Client: The target is a DUF995 domain-containing protein from Gammaproteobacteria, and the chain shown may be only one domain of it. The binder is an antibody Fv, a heavy and a light variable domain.
Target sequence: MFQEGQMNSTSRLYRDLFTTICTFLVITCTPLNALAKDLTGDEVAALISGNTVEAIHVSRGYKITTYYAPDGSYIQLSKGKRQQGKWHIDDNGCLCKQRGGKGGECRLIVEDGAIWKAYKIPRNMMKQRKHKRDFIKITQGNPNKL
Starting antibody: VH: QVQLKQSDAELVKPGASVKISCKASGYTFNEGLLHWVKQKPEQGLDWIGYIFLINGNTKYNEKFKDKVTLTADKSSSTASMHLNSLTSEDSAVYFCKRWEDDIEYWGQGTTLTVSS VL: DILMTQSHKFMSTSVGDRVSITCKASQDIDDELAWYQQKPGRSPKVLIYSASTRATGVPDRFTGSGSGTDFTLTISNVQSEDLTDYFCQQDYDPLQTFGVGTKLELK

Computed backbone of the complex, before any changes:
Amino acid sequence: MFQEGQMNSTSRLYRDLFTTICTFLVITCTPLNALAKDLTGDEVAALISGNTVEAIHVSRGYKITTYYAPDGSYIQLSKGKRQQGKWHIDDNGCLCKQRGGKGGECRLIVEDGAIWKAYKIPRNMMKQRKHKRDFIKITQGNPNKL
Amino acid sequence: QVQLKQSDAELVKPGASVKISCKASGYTFNEGLLHWVKQKPEQGLDWIGYIFLINGNTKYNEKFKDKVTLTADKSSSTASMHLNSLTSEDSAVYFCKRWEDDIEYWGQGTTLTVSS
Amino acid sequence: DILMTQSHKFMSTSVGDRVSITCKASQDIDDELAWYQQKPGRSPKVLIYSASTRATGVPDRFTGSGSGTDFTLTISNVQSEDLTDYFCQQDYDPLQTFGVGTKLELK
Repeated sequence: MFQEGQMNSTSRLYRDLFTTICTFLVITCTPLNALAKDLTGDEVAALISGNTVEAIHVSRGYKITTYYAPDGSYIQLSKGKRQQGKWHIDDNGCLCKQRGGKGGECRLIVEDGAIWKAYKIPRNMMKQRKHKRDFIKITQGNPNKL
Repeated sequence: QVQLKQSDAELVKPGASVKISCKASGYTFNEGLLHWVKQKPEQGLDWIGYIFLINGNTKYNEKFKDKVTLTADKSSSTASMHLNSLTSEDSAVYFCKRWEDDIEYWGQGTTLTVSS
Repeated sequence: DILMTQSHKFMSTSVGDRVSITCKASQDIDDELAWYQQKPGRSPKVLIYSASTRATGVPDRFTGSGSGTDFTLTISNVQSEDLTDYFCQQDYDPLQTFGVGTKLELK
């Protein structure tokens, strides 16, 4: 008989305590997501506005390079093709992209170690969020002259 | 040009473990996703999982998570899939695959036969 | 899991004909659909990705269309080397899923 789920929760609690200079027994309120953090809208804007993001499509694996201009426009290079559109942060803090005024896709950005994960949030709240992109590199400005 | 060369076919007994390897050549083996796929005749293709080469993170199809362990060794440019507790249901052709520079590369396949 | 359904396991055609192979997803997957060709004893080869983008080196006679849940691979001017197996695959979800395939046969 094994309690694997409890071991995972205990592991997170244990790691959080290592960031504290502590000589006490561990009776703590654990911060959720000590290794992964959902970014707020302001944090997403700070991360990407005026910057170029290199991302990986998490299923097929192709590279996507996007410059997010501070004026709310973007230029994206993917699979040898350029695409342009508008971006904004919605009321839920998600990064939204629209191409040509059509219904946009909005994604929650989660910091996880050295990368950021982008998730589509399903309308059915009982379904799991869908991991769509990994942001693997963020570069200030538009160095690739997209 | 990227090439993915897989290890040779295996004939093994039920209950054994096996490691199938996928060696990449023709570029730097340090980022991107490397996927594994199972193919049985008549049953089509099943996605097993991937390993993200930049950080070693894995994602598994739930139906394989207790059967399969994925690893990668950057120094040898080799990804490996370990299958445990083999049964006849594990007999299949196994492929590695990877997207690179607008091309999806596939290994040649490794046939695993689990026979008593 | 996102189920990918190919309604025809076998389809008969003739060299020079036009044939369309269909694939239906169990939910909206936008345009994140690929078509594969596989010859006996060989690895699959991607023909179309993102529903309609032809992969490098794939002849113009292969065309993909559709979005949402209904997708079509059309082969115009069928050649003898095209008489083999075709699979659809969604990459909307990291958990990729495949159709069971459609085999094109000589009529």
What does the site on the target look like?

Consultant: It is a mostly stranded surface with a strong positive character. R60, K63, K79, K120, K130 and K132 supply the charge, while I56, V58 and I136 offer greasy patches between them. Unprefixed residues are the target's; H: and L: mark the antibody's heavy and light chains, numbered sequentially along each chain.

Client: How does the starting antibody meet that surface?

Consultant: Largely with acids. H:E31 pairs with K63, H:E104 and L:D91 with R60, L:E32 with K132, and L:D93 with K130. H:L33 covers I56 and V58, and H:F52 and H:I54 lean on I136. All of this is modelled, and so is every verdict on binding below: these are computed forecasts that may turn out to be mistaken.

Client: Take L:P94→E/L:Q96→W first, both in CDR-L3. What do the old residues do?

Consultant: L:P94 rests against V58, and L:Q96 hydrogen-bonds to S59, both its side chain and its backbone. The double mutant is computed to be strongly unfavorable, so the starting antibody remains the baseline. The model gives no reliable placement for either new residue. Perhaps a charged side chain suits greasy V58 poorly, but the two swaps can't be separated.

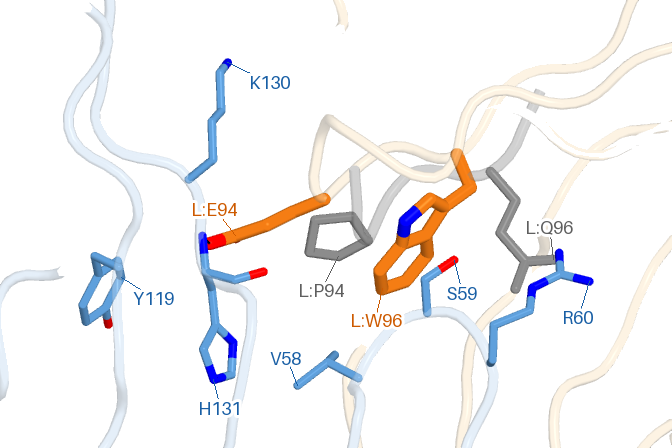
L:P94→E/L:Q96→W near V58, S59, R60, Y119, K130 and H131, with old side chains gray, new ones orange and target residues blue. Dashes in these pictures mark polar contacts in a single prediction; the text goes by what most predictions agree on, which may be fewer bonds.

Client: Next is H:H35→Q in CDR-H1 with H:D102→G in CDR-H3. H:H35 hydrogen-bonds to the backbone of S59, and H:D102 lies against K79. How does the pair fare?

Consultant: It is computed to be unfavorable, and the baseline stands. H:Q35 keeps the bond to the S59 backbone, whereas H:G102 has no lasting contact. Glycine has no side chain to reach K79, which may contribute, though the paired swaps leave the cause open.

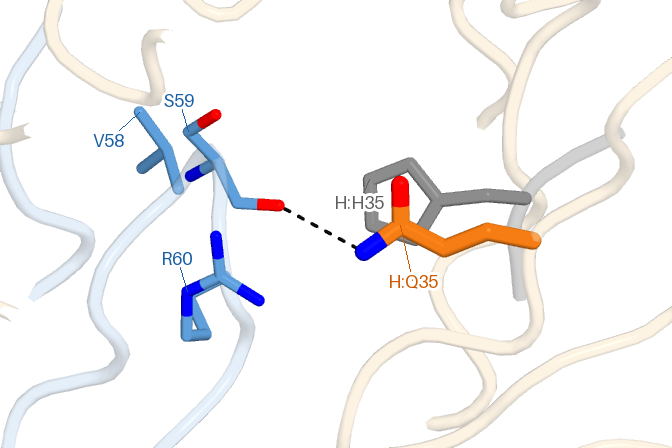
H:H35→Q beside V58, S59 and R60.

Client: And H:F52→L, in CDR-H2? The phenylalanine packs against D134 and I136.

Consultant: This swap is computed to be favorable, so the leucine mutant becomes the new baseline. H:L52 still packs against D134 but no longer against I136, and H:D102 lets go of K79. The contacts therefore don't account for the gain. One inference is that the large aromatic ring was bulkier than this spot needs.

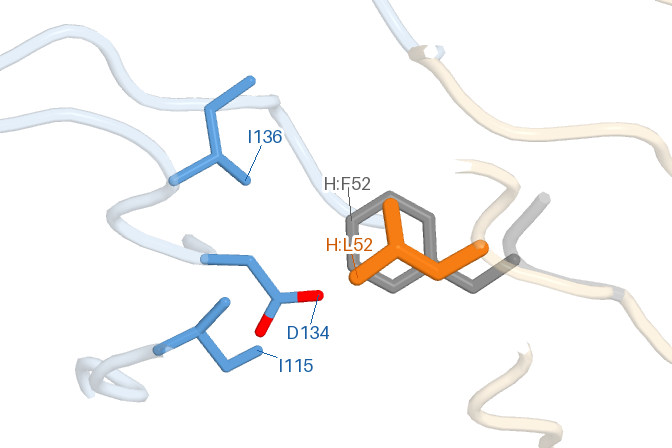
H:F52→L beside I115, D134 and I136.

Client: Staying in CDR-H2, consider H:I54→V/H:N57→R. What is there beforehand?

Consultant: H:I54 packs on I136, while H:N57 only grazes I115 and K117. Together the swaps are computed to be unfavorable, and the baseline is unchanged. H:V54 still packs on I136, and H:R57 gains a salt bridge and a backbone-directed hydrogen bond to D112. Those added contacts don't explain the result, and nothing here shows which swap is responsible.

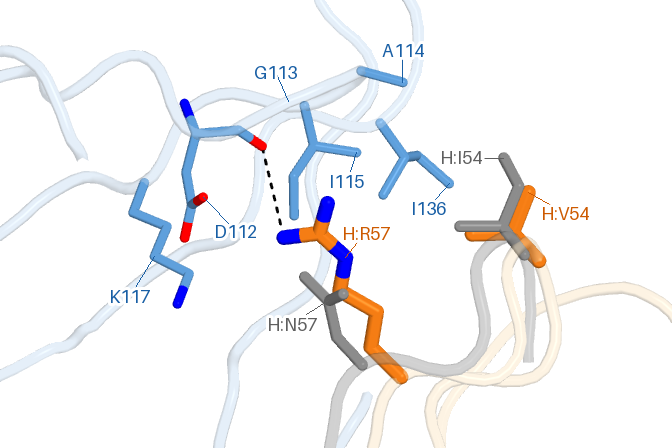
H:I54→V/H:N57→R beside D112, G113, A114, I115, K117 and I136.

Client: Now H:G32→R in CDR-H1 with L:E32→D in CDR-L1. H:G32 makes only slight contact with I56; L:E32 hydrogen-bonds to H57 and forms a salt bridge with K132.

Consultant: That combination is computed to be strongly unfavorable, and it is not carried forward. Neither new residue can be placed with confidence. A plausible reading is that a large, charged arginine crowds a place where glycine had no side chain at all, but the shortened acid on the light chain could matter too.

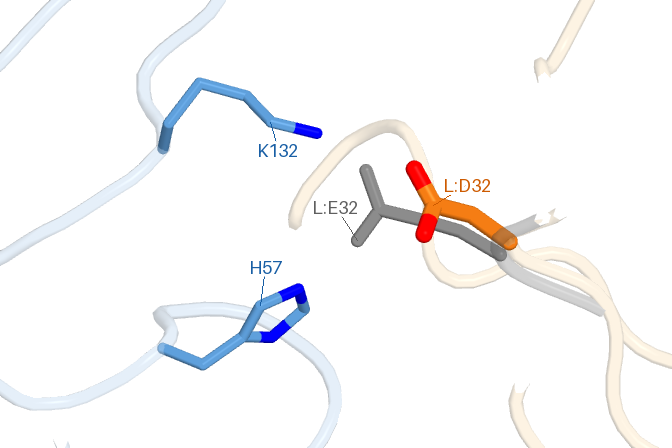
L:E32→D beside H57 and K132, with the mutant laid onto the earlier design's pose.

Client: What about H:I54→F alone? The isoleucine packs against I136.

Consultant: Strongly unfavorable is what this swap is computed to be, so H:I54 stays. H:F54 actually reaches both I115 and I136. Elsewhere, however, H:H35 and L:Q96 lose contacts with S59, and L:D93 no longer packs on K130. The larger ring may disturb the fit around it, costing more than its own packing returns.

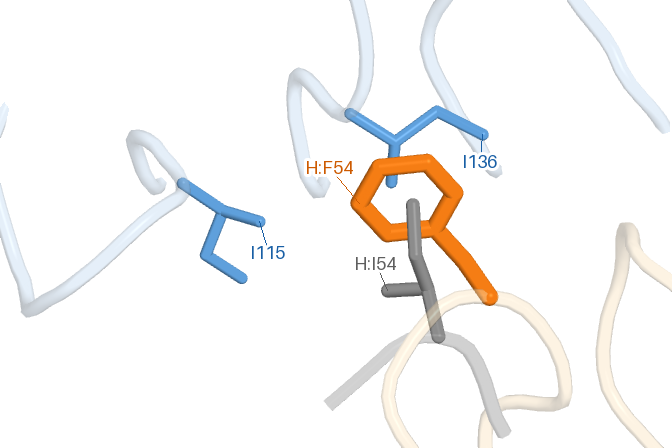
H:I54→F beside I115 and I136.

Client: On the light chain, L:Y92→W in CDR-L3. What does the tyrosine contribute?

Consultant: Its side chain hydrogen-bonds to K120 and packs on K130, and its backbone bonds to K132. The tryptophan mutant is computed to be unfavorable, leaving the baseline in place. The K130 packing and the backbone bond survive, but the K120 bond disappears. The bulkier ring may simply fit less well here.

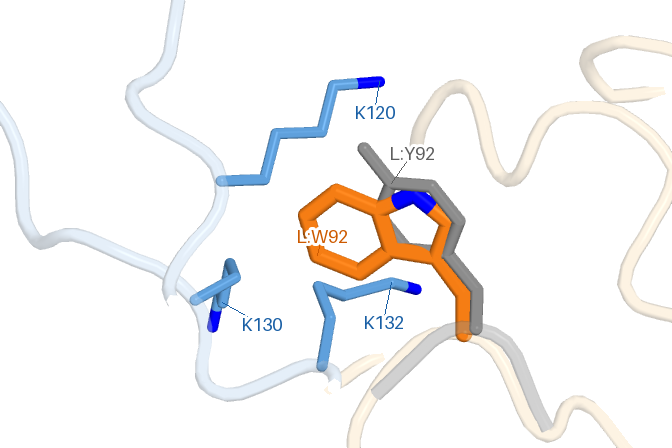
L:Y92→W beside K120, K130 and K132.

Client: Then H:H35→R with L:S50→G, the latter in CDR-L2. H:H35 packs on S59 and bonds to its backbone; L:S50 hydrogen-bonds to K79.

Consultant: The pair is computed to be unfavorable and is set aside. H:R35 bonds to the backbones of both V58 and S59, so that side of the interface looks well occupied. L:G50 has no side chain to hold K79, and L:Q89 also loses its bond to R60. Those losses may outweigh the arginine's gains, but the individual effects are unresolved.

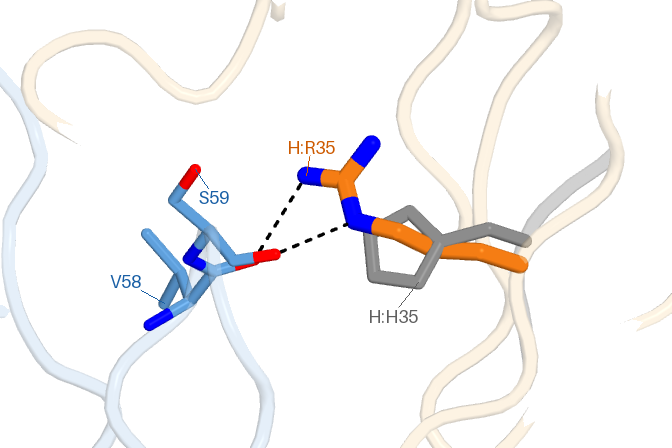
H:H35→R beside V58 and S59.

Client: Consider H:L33→I in CDR-H1 together with L:P94→A in CDR-L3.

Consultant: H:L33 packs on I56 and V58, and L:P94 on V58 and H131. Replacing both is computed to be favorable, and this mutant becomes the baseline. H:I33 keeps its two contacts and adds G61. L:A94 keeps its own and adds a backbone-to-backbone hydrogen bond with H131, perhaps because alanine's backbone is less constrained than proline's. H:Y50 now packs on V58 and bonds to D134. Credit belongs to the pair, not to either swap.

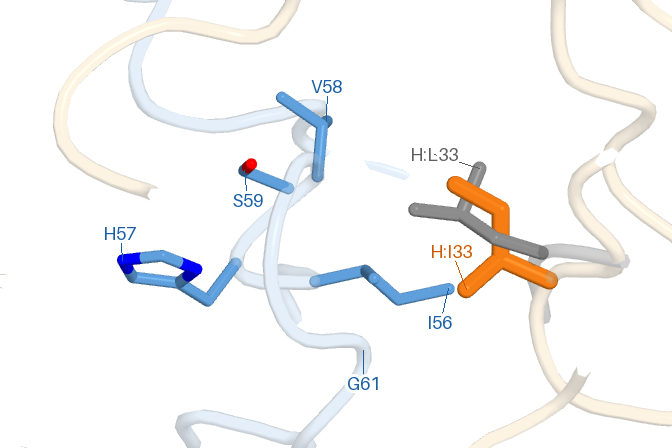
H:L33→I beside I56, H57, V58, S59 and G61.

Client: From that baseline, L:Y92→I/L:D93→G. What do the old neighbors do?

Consultant: L:Y92 packs on K130 and bonds to K132 through its backbone. L:D93 packs on K130, bonds to S59 through its backbone, and uses its side chain to bond to the backbone of H131. The double mutant is computed to be strongly unfavorable; the baseline holds. L:I92 reproduces the tyrosine's contacts, while L:G93 makes only glancing ones. Losing the aspartate's side chain is the likelier problem, though the pairing leaves some doubt.

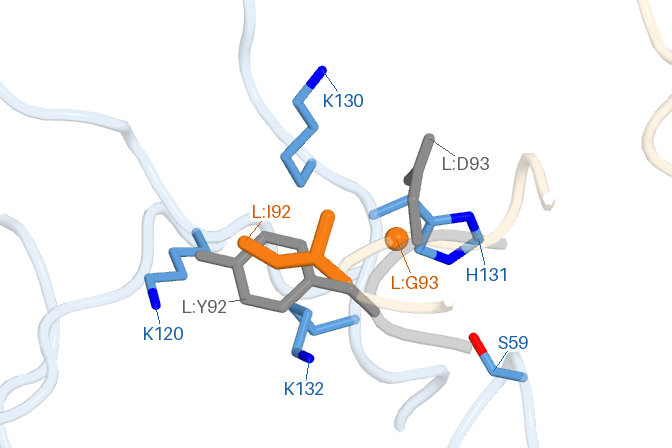
L:Y92→I/L:D93→G beside S59, K120, K130, H131 and K132.

Client: Suppose that position keeps its charge: L:D93→E, joined by H:G32→V. H:G32 still only brushes I56.

Consultant: Again the computed effect is strongly unfavorable, and neither swap is kept. L:E93 gains a salt bridge with K130 and keeps the backbone bond to S59, but loses the bond to the H131 backbone. H:V32 adds no more than slight contact with I56 and G61. The longer acid may be unable to satisfy K130 and H131 together, yet the valine could share the blame.

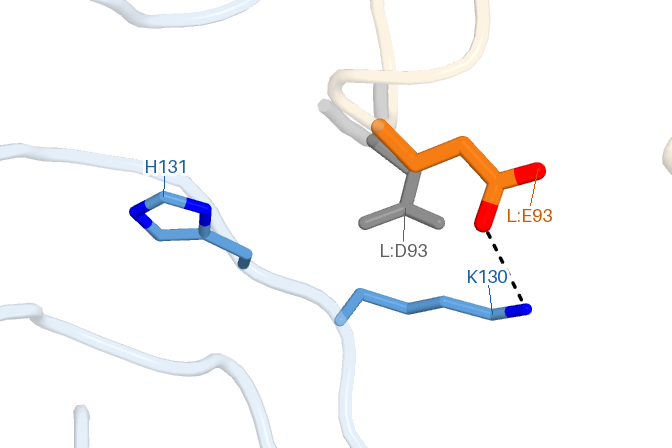
L:D93→E beside K130 and H131.

Client: And L:D93→N by itself, nearly the same size but neutral?

Consultant: The aspartate's contacts are those just described: K130, S59 and the H131 backbone. On its own, this swap is computed to be strongly unfavorable, so L:D93 remains in the baseline. Asparagine keeps the K130 packing and the backbone bond to S59, but not the bond to H131. That missing bond is a reasonable suspect, since glutamate and glycine lose it as well.

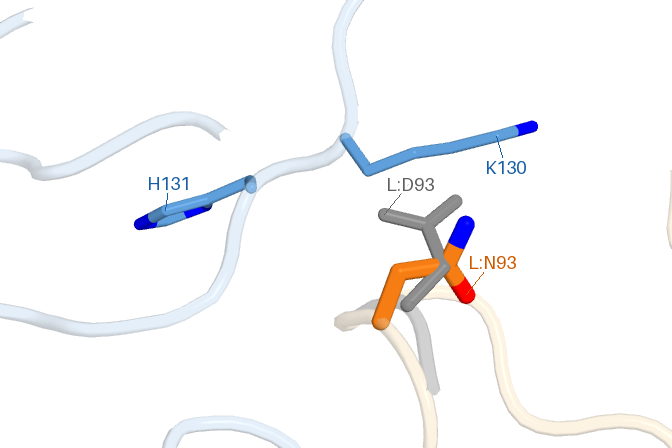
L:D93→N beside K130 and H131.

Client: Back to CDR-H2, with H:L52→I. The leucine now packs on I115 and D134.

Consultant: Although the two side chains are equal in size and greasiness, the swap is computed to be strongly unfavorable. H:L52 is retained. The isoleucine has no trustworthy modelled position, so there are no new contacts to weigh. What differs is where the side chain branches, which suggests that shape matters here.

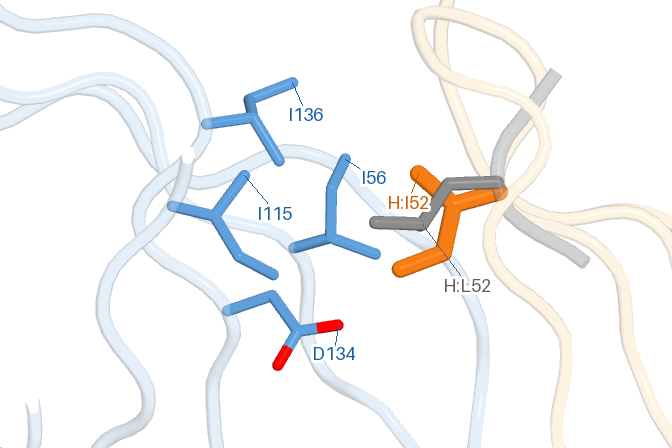
H:L52→I beside I56, I115, D134 and I136.

Client: Next door, H:Y50→W. The tyrosine packs on V58 and hydrogen-bonds to D134.

Consultant: Here too the mutant is computed to be strongly unfavorable, and the tyrosine stays. H:W50 bonds to the backbone of V58 but loses D134, and H:K59 gives up its bond to H131. A larger ring without tyrosine's hydroxyl may be a poor substitute.

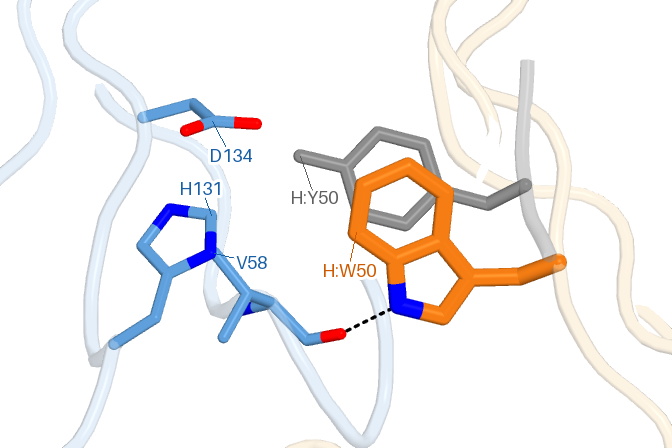
H:Y50→W beside V58, H131 and D134.

Client: What if the ring size is kept, as in H:Y50→F, combined with H:E104→D in CDR-H3? H:E104 forms a salt bridge with R60.

Consultant: This double mutant is computed to be strongly unfavorable, and the baseline is untouched. Neither new side chain has a dependable position in the model. Phenylalanine lacks the hydroxyl that can bond to D134, and aspartate reaches less far toward R60. Either could hurt; the pair can't say which.

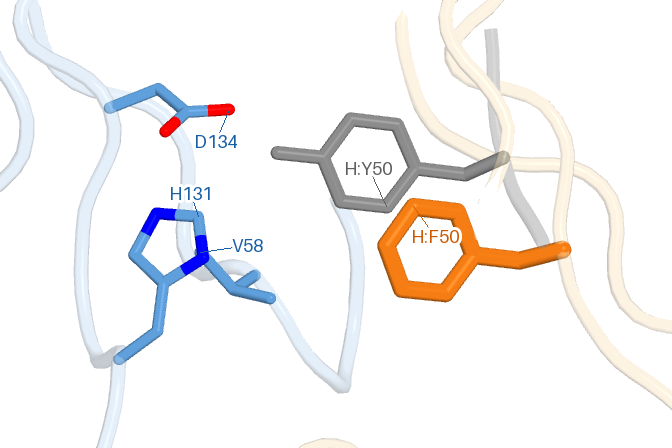
H:Y50→F beside V58, H131 and D134.

Client: L:Q90→R, in CDR-L3? The glutamine has little more than a light brush with S59.

Consultant: The swap is computed to be unfavorable, so L:Q90 stays. The arginine touches S59 just as lightly. Around it, L:D30 gains a salt bridge with K120, but L:D93 loses its backbone bond to S59 and L:D91 its packing on H57. Adding positive charge opposite an already positive surface is a likely drawback.

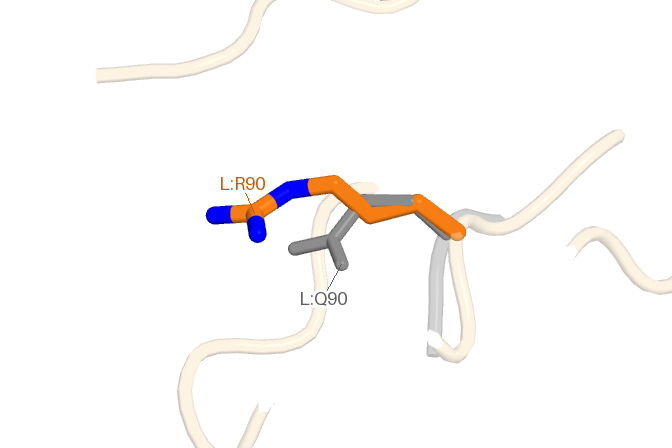
L:Q90→R, with no target residue close enough to be drawn.

Client: And L:Y92→A, which strips the side chain back? The tyrosine packs on K130, and its backbone bonds to K132.

Consultant: Computed to be roughly neutral, this mutant doesn't displace the baseline. L:A92 gives up the K130 packing but keeps the backbone bond to K132, while L:D28 gains a backbone bond to K130. The surviving backbone bond may be why so little changes.

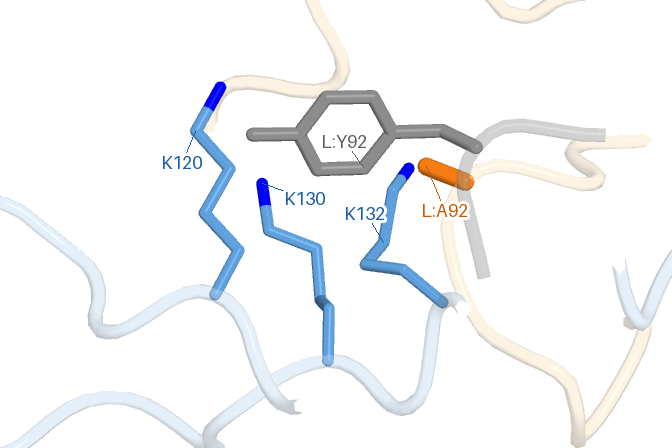
L:Y92→A beside K120, K130 and K132.

Client: Which design is the overall best, then?

Consultant: The baseline that carries H:F52→L, H:L33→I and L:P94→A. Against the starting antibody it is computed to be strongly favorable, although its modelled interface is only moderately certain.
Final antibody: VH: QVQLKQSDAELVKPGASVKISCKASGYTFNEGILHWVKQKPEQGLDWIGYILLINGNTKYNEKFKDKVTLTADKSSSTASMHLNSLTSEDSAVYFCKRWEDDIEYWGQGTTLTVSS VL: DILMTQSHKFMSTSVGDRVSITCKASQDIDDELAWYQQKPGRSPKVLIYSASTRATGVPDRFTGSGSGTDFTLTISNVQSEDLTDYFCQQDYDALQTFGVGTKLELK

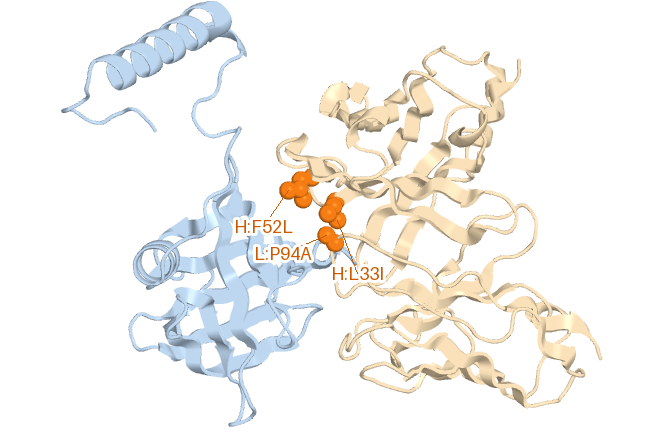
The whole final complex, with the target pale blue, the antibody pale orange, and the side chains that differ from the start as orange spheres.

Client: What does this target want from a binder?

Consultant: The predictions favor acids set against its positive surface. H:E31 faces K63, H:E104 and L:D91 face R60, and L:E32 faces K132. The exact acid seems to matter most at L:93: asparagine alone is strongly unfavorable there, and glutamate and glycine fare as badly, though each was paired with another swap. Aspartate is the one that bonds to the H131 backbone.

Client: And the uncharged positions?

Consultant: They favor a close fit over sheer bulk. H:52 prefers leucine to phenylalanine or isoleucine. H:54 favors isoleucine over phenylalanine, with valine unresolved. H:50 favors tyrosine, which can both pack on V58 and bond to D134; tryptophan does poorly, and phenylalanine was tested only alongside another swap. Isoleucine at H:33 and alanine at L:94 are favorable as a pair.

Client: What should be avoided?

Consultant: Adding positive charge at L:90, and large rings at H:54 or L:92. L:92 tolerates alanine, so its side chain looks less critical than its backbone. Side chains at H:32 are suspect, since arginine and valine both appear in strongly unfavorable pairs, but neither was tried alone. Because extra contacts often accompany unfavorable predictions here, a longer contact list is no guarantee of a better binder.